The binder covers a loop-rich surface of an endoribonuclease L-PSP family protein from Asticcacaulis biprosthecium, where exposed hydrophobic residues lie among mostly acidic side chains, next to a short helical stretch. All structures and binding outcomes here come from computation, not experiment.

Target: MLFVSGQVPQEGDVIPPDYEGQYRLAWKNVERQLHAAGMSFDNLVKATIYLSDRSLIAQSKGLRASILGERTPAITIVIVGIYDERWLLEIEAVAAA

Starting nanobody, numbered sequentially: EVQLVESGGGLVQPGGSLRLSCAASGRTDGIYASGWYRQAPGKGRELVAGIYLKDGSTGYADSVKGRFTISRDNAKNTLYLQMNSLRPEDTAVYYCAFYERYREGGDLIIYGYWGQGTLVTVSS

Backbone model:
């Protein structure tokens, strides 16, 4: 069982200014953690997506499917304050081999 | 409404330099971040460099770090990209983008304004 701590939409110095860019980068960072443990999105069983604002739900339309494809992990979306105002989302996950 | 006009693209030899400019007009008081993106033929658009306007913090893609510098002139409302040590793989159409962030009826809106693009060709 792998527990992936919250992944933020940043790579080095780079934070995409657009929501889609941040969404894709946060998921890419989740994937990197899975790969480091010899897993992939096929092993994903649960993800919690923390959004900084409720209106970002509508702006997420189609993005999750474009990343996860046919995979159906359990998804929870929570609206919270995230401690860096530049980050629009954060993703934590659980995977099992 | 924000309108963006890029300039400064052109043909340059490997190792050369170019400075791109992005002149913004209209209301820019809601802009929180801006940046330069590029799109090479047959490839997706990628973020090259970004700047957050409140604190001036900058970020660069690894492929350009140390060679490119993003900056802005607040008085002229202009964003710059200084490109040094250019390589053939830097050949692309370069776009500037300004992102505003505001609330409308309680909803957070994140909206991007884009320029038309300026072509940079790095070739012998």
């Amino acid at each position: 069982m792998l527990f992936v701590s919250g992944q933020v939409p940043q790579e080095g110095d780079v934070i995409p200014p657009d929501y889609e860019g941040q969404y894709r980068l946060a998921w890419k960072n989740v994937e990197r953690q899975l790969h480091a443990a010899g897993m992939s999105f096929d092993n994903l069983v649960k993800a919690t997506i923390y959004l900084s604002d409720r209106s970002l739900i509508a702006q997420s339309k189609g993005l999750r499917a474009s990343i996860l494809g046919e995979r159906t992990p359990a998804i929870t979306i929570v609206i919270v304050g995230i401690y860096d105002e530049r980050w629009l989302l954060e993703i934590e996950a659980v995977a099992a081999a | 409404e924000v309108q963006l006009v890029e300039s400064g693209g052109g043909l340059v030899q490997p190792g050369g330099s170019l400075r791109l400019s992005c002149a913004a007009s209209g209301r820019t008081d809601g802009i929180y971040a801006s940046g330069w993106y590029r799109q090479a033929p047959g490839k997706g658009r990628e973020l090259v460099a970004g700047i957050y306007l409140k604190d001036g913090s900058t970020g660069y893609a690894d492929s350009v770090k140390g060679r490119f510098t993003i900056s802005r002139d607040n008085a002229k409302n202009t964003l710059y990209l200084q490109m040094n040590s250019l390589r053939p793989e830097d050949t692309a159409v370069y776009y500037c983008a300004f992102y505003e962030r505001y609330r409308e009826g309680g909803d957070l809106i994140i909206y991007g304004y884009w320029g038309q693009g300026t072509l940079v060709t790095v070739s012998s």

Each step makes swaps in the parent sequence, the best design so far. Swapped residues always belong to the binder.

The first step makes Y52->K and S57->A in CDR2, and R103->N in CDR3. Y52 rests against target I15 and R86, S57 hydrogen-bonds to R86, and R103 pairs with target D53. What follows is a predicted impairment of binding. No reliable pose emerges; lysine beside R86 and the lost charge pair are both plausible costs.

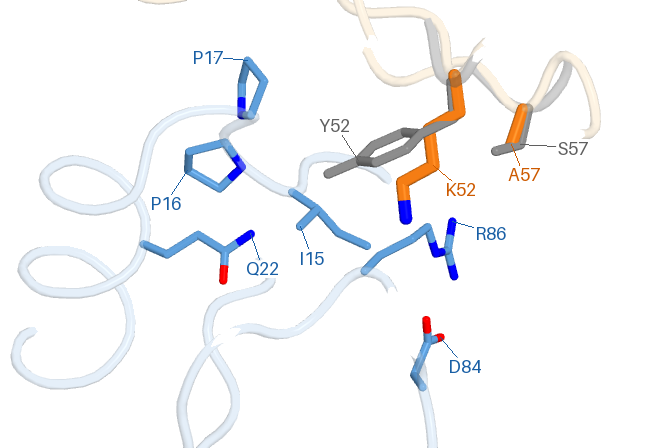
Y52->K and S57->A overlaid on the parent pose near target I15 and R86, with old side chains gray, new ones orange and target residues blue. Here and below, any dashes link polar atoms that lie close in one sampled model; the text follows the consensus of the predictions, so the two can differ.

Next come S57->I and G59->R in CDR2, replacing the serine bonded to target R86 and a glycine grazing target D13 and V14. Modelled recognition deteriorates. The placement is uncertain, but isoleucine cannot keep that hydrogen bond, and arginine may not fit.

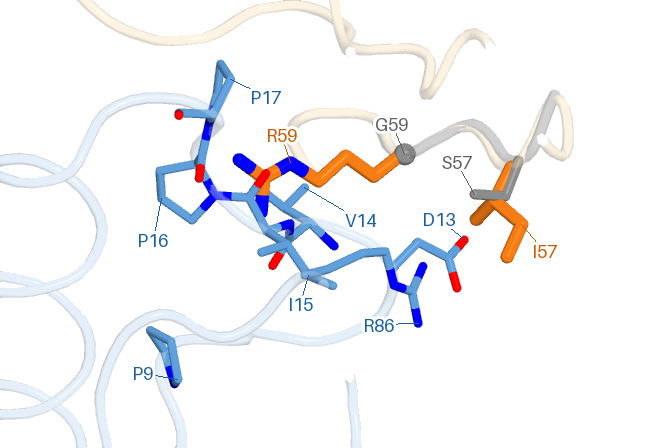
S57->I and G59->R overlaid on the parent pose near target D13, V14 and R86.

G59->L replaces the same glycine, alongside L108->F and I110->N in CDR3. L108 lies against target D53, its backbone bonding to target S55 and Q59, while I110 covers target L88. The variant is predicted to associate far less readily, without a dependable pose. Crowding or lost hydrophobic cover could be responsible.

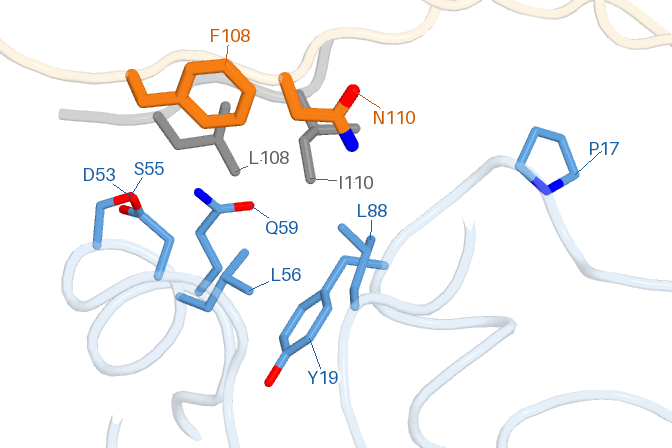
L108->F and I110->N overlaid on the parent pose near target D53, S55 and L88.

A33->E changes a CDR1 residue skimming target P17, together with G59->R near target D13 and I110->D at target L88. Carrying these, the binder forms a much weaker computed interaction. Its position is unresolved, though carboxylates seem poor partners for proline and leucine.

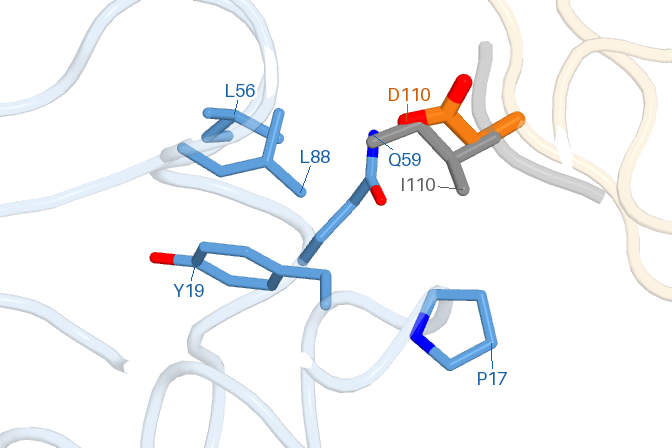
I110->D overlaid on the parent pose near target P17 and L88.

The binder is changed by Y32->H in CDR1 and Y99->D in CDR3. Y32 hydrogen-bonds to the backbone of target P17, and Y99 leans on P17 and target D18. Predicted binding suffers badly. No pose is trustworthy; aspartate would remove a ring and put like charge beside D18.

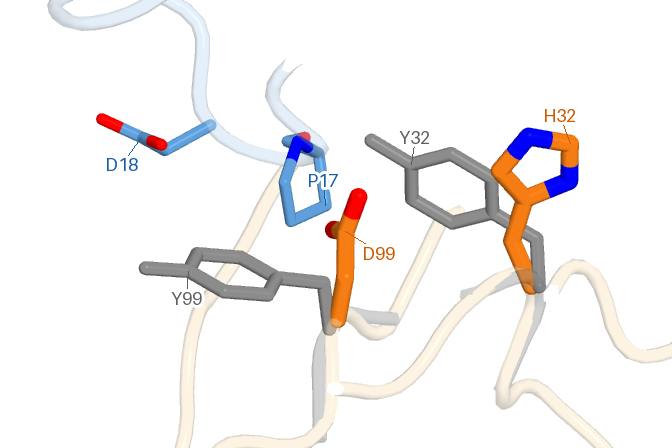
Y32->H and Y99->D overlaid on the parent pose near target P17 and D18.

K54->H alters a CDR2 residue just reaching target E85, while R103->K and D107->S alter CDR3 partners of target D53 and S55. With these swaps, recognition is expected to decline. The complex is too uncertain to show why.

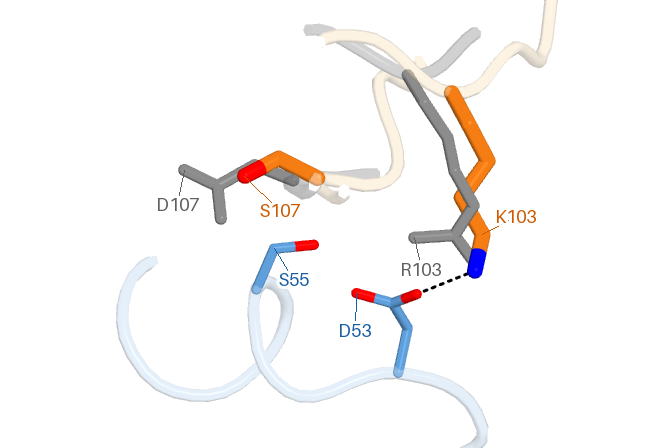
R103->K and D107->S beside target D53 and S55.

Y32->M and D107->S replace the tyrosine bonded to target P17 and the aspartate against target S55. The variant is predicted to associate about as readily as the parent sequence, which stays. M32 loses steady contact and S107 only brushes S55. Perhaps in compensation, binder A33 settles on P17, and binder Y52 and R101 bond to the backbone at target P16 and R86, respectively.

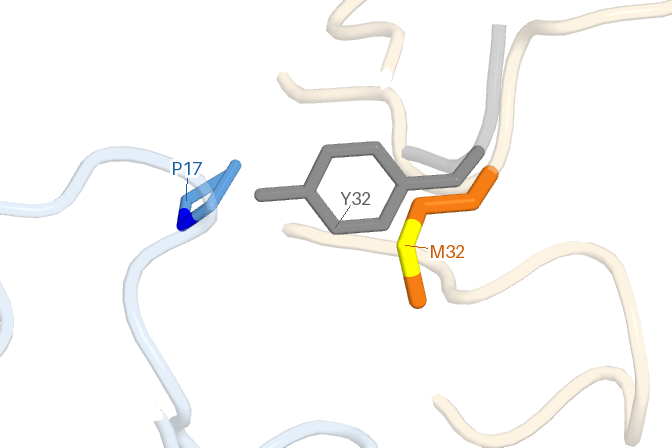
Y32->M beside target P17.

S57->Y alone replaces the CDR2 serine bonded to target R86. The modelled interaction is stronger, and this becomes the parent sequence. Y57 lies against target I15 and R86 and hydrogen-bonds to target Q10 and the D13 backbone, while binder D55 gains a salt bridge to R86. Tyrosine probably suits this spot because its ring covers nonpolar surface while its hydroxyl reaches polar groups beyond serine's range.

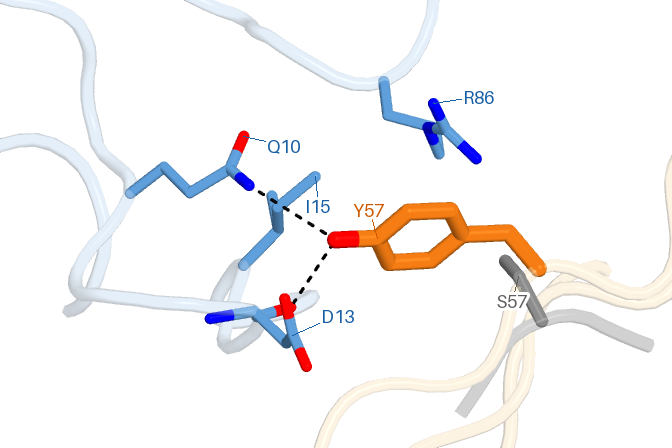
S57->Y among target Q10, D13, I15 and R86.

Y57->V removes that ring from target I15 and R86, and I110->P changes the residue covering target L88. What follows is a large predicted impairment, with no credible pose. Valine lacks tyrosine's reach, and proline may distort CDR3.

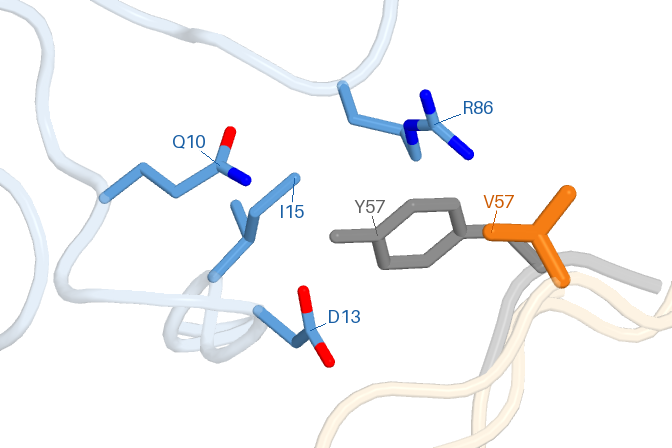
Y57->V overlaid on the parent pose near target Q10, D13, I15 and R86.

T58->Y enlarges a CDR2 residue in marginal contact with target D13. Computed recognition deteriorates sharply. The pose is unreliable, and so slight an original contact does not explain the loss.

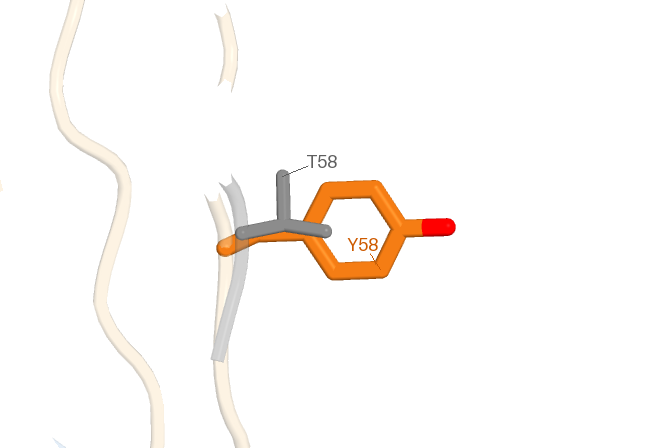
T58->Y, with no target residue close enough to draw.

Y52->W comes with R101->K in CDR3. Y52 lies against target I15 and R86 and bonds to the I15 backbone; R101 now only skims target E85 and L88. The variant is predicted to associate more readily, and both swaps carry forward. W52 gives up the hydrogen bond but extends to target P17, which binder A33 also meets, while K101 has no steady partner. Broader nonpolar contact may help, although neither swap is tested alone.

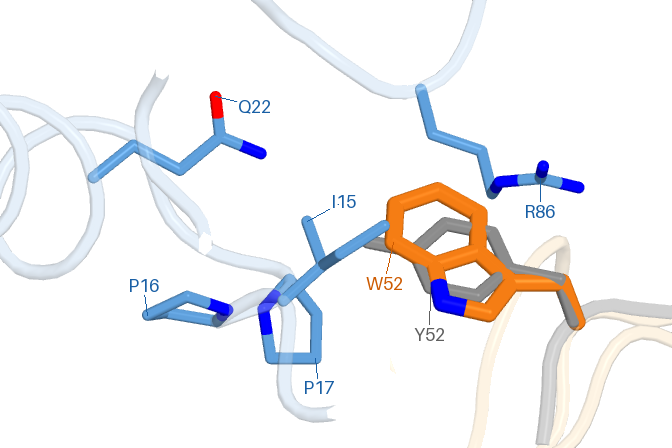
Y52->W beside target I15, P17 and R86.

S34->M changes a CDR1 residue with no lasting target contact, W52->F the ring against target I15, P17 and R86, and D107->T the neighbor of target S55. Carrying these, the binder has a stronger predicted interaction and becomes the parent sequence. F52 and T107 keep the same partners, M34 gains none, and binder Y99 packs against target D18. Shedding negative charge near target D53 may help, but the contacts single out no cause.

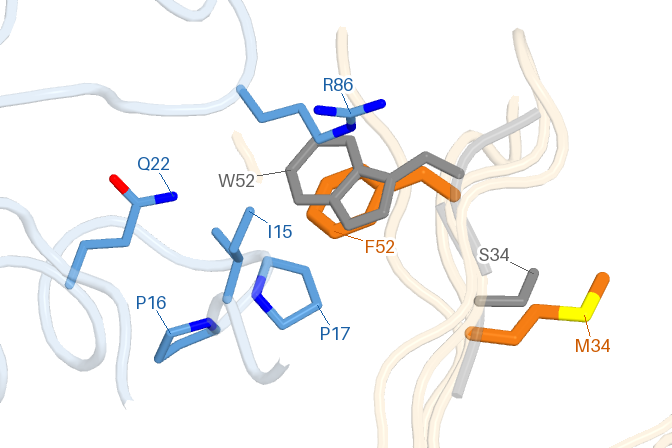
W52->F and S34->M, with target I15, P17 and R86.

F52->Y and Y57->A change both rings on target I15 and R86, and E104->W changes a CDR3 residue without steady contact. Binding is predicted to fall steeply. Y52 keeps only R86, A57 scarcely reaches it, and W104 finds no partner. Uncovering I15 and losing the Y57 hydrogen bonds are likely costs.

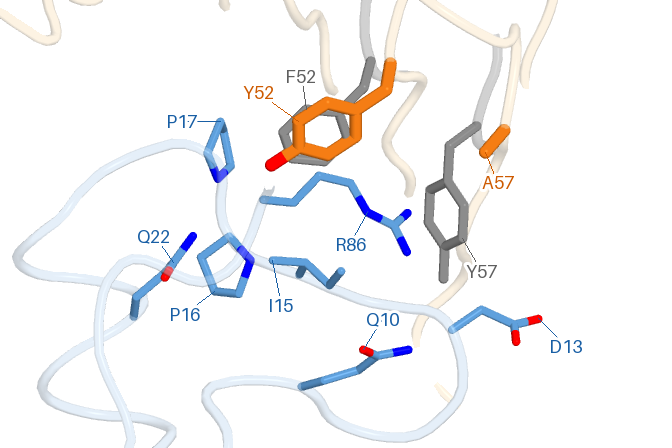
F52->Y and Y57->A near target Q10, D13, I15 and R86.

K54->N replaces a lysine now salt-bridged to target E85, and T107->D restores aspartate against target S55. Recognition is expected to worsen greatly. N54 hardly meets E85, while D107 still touches S55. The lost bridge and added negative charge could both matter on this acidic surface.

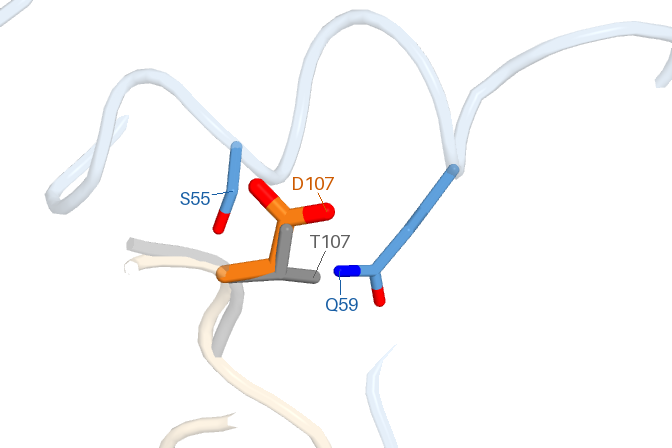
T107->D beside target S55 and Q59.

T107->E and L108->Q change the CDR3 pair lying against target S55 and D53, respectively. The variant is predicted to associate much less readily. E107 stays on S55, and Q108 keeps the backbone bonds to target S55 and Q59 but leaves D53. Those bonds appear insufficient to offset lost packing, added charge, or both.

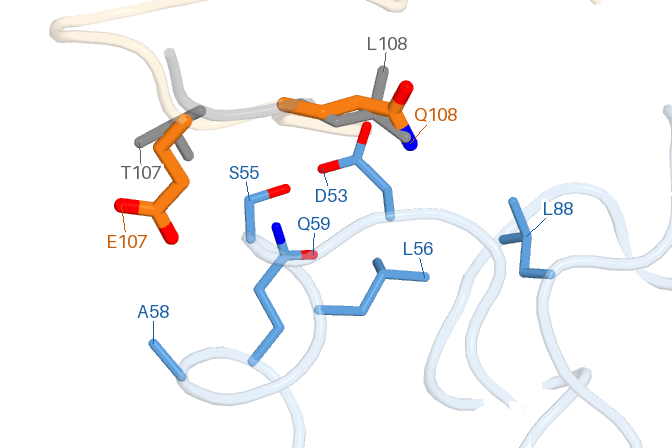
T107->E and L108->Q near target D53, S55 and Q59.

E104->I alone changes a CDR3 residue with no stable target partner. The computed interaction roughly matches that of the parent sequence, which is retained. I104 also makes no steady contact, probably explaining the indifference.

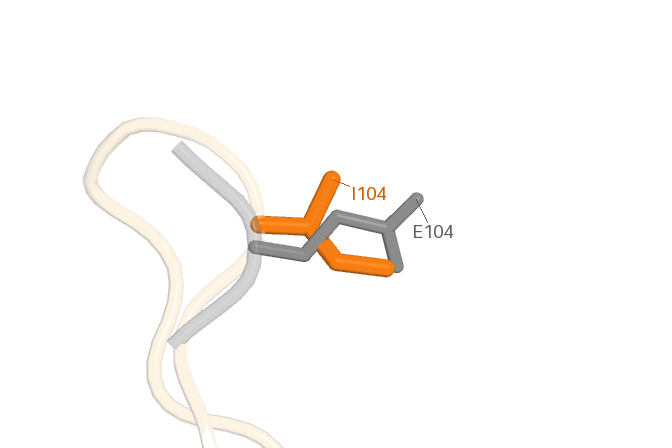
E104->I, with no target residue close enough to draw.

F52->Y and Y57->S return both residues over target I15 and R86 to their starting identities. What follows is a severe predicted impairment. Y52 touches only R86, and S57 bonds to it, but both leave I15; binder D62 also approaches the like-charged target E11. The loss probably reflects reduced cover of this loop, though the two swaps cannot be separated.

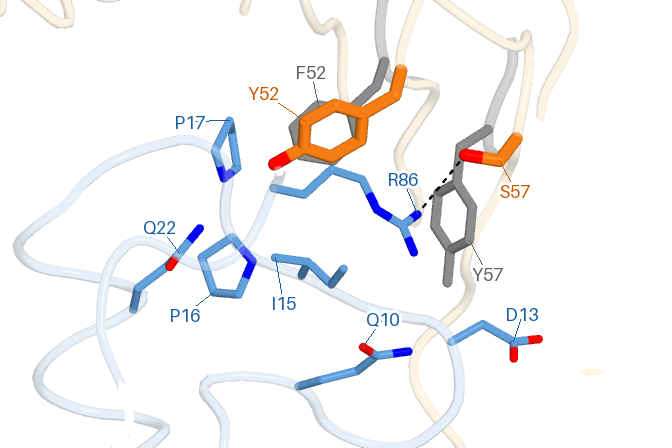
F52->Y and Y57->S near target Q10, D13, I15 and R86.

The best design overall carries S34->M, Y52->F, S57->Y, R101->K and D107->T. It is predicted to bind far better than the start, with moderate confidence in the modelled interface.

Final sequence: EVQLVESGGGLVQPGGSLRLSCAASGRTDGIYAMGWYRQAPGKGRELVAGIFLKDGYTGYADSVKGRFTISRDNAKNTLYLQMNSLRPEDTAVYYCAFYEKYREGGTLIIYGYWGQGTLVTVSS

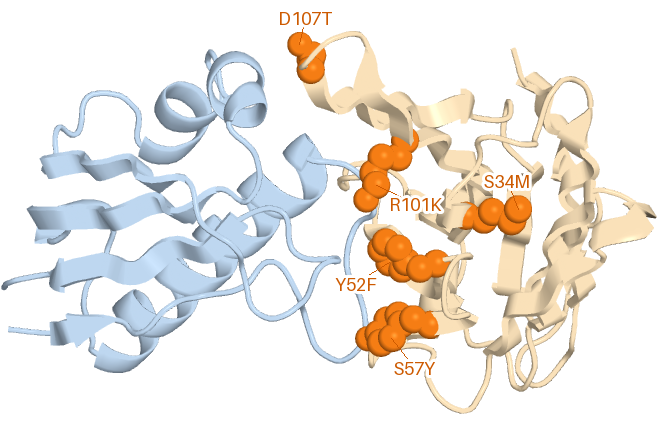
The final complex, with the target pale blue, the binder pale orange and side chains that differ from the start as orange spheres.

The predictions favor aromatic cover of target I15, P17 and R86. Tyrosine at binder position 57 has the clearest support, combining packing with hydrogen bonds to target Q10 and D13. Beside it, phenylalanine or tryptophan at 52 features in improved designs. Binder Y32, A33 and Y99 surround target P17, while binder L47, L108 and I110 supply aliphatic contact with target V14, D53 and L88, respectively. The L108 backbone also bonds to target S55 and Q59. Complementary charges complete the interface: binder K54, K65 and R103 meet target E85, D13 and D53, and binder D55 meets target R86.

The predictions disfavor tyrosine at binder position 58. With less certainty, since the swaps come in groups, they also disfavor shrinking Y57, enlarging G59, putting polar residues at 108 or 110, breaking salt bridges, and placing acids at 33, 99 or 107.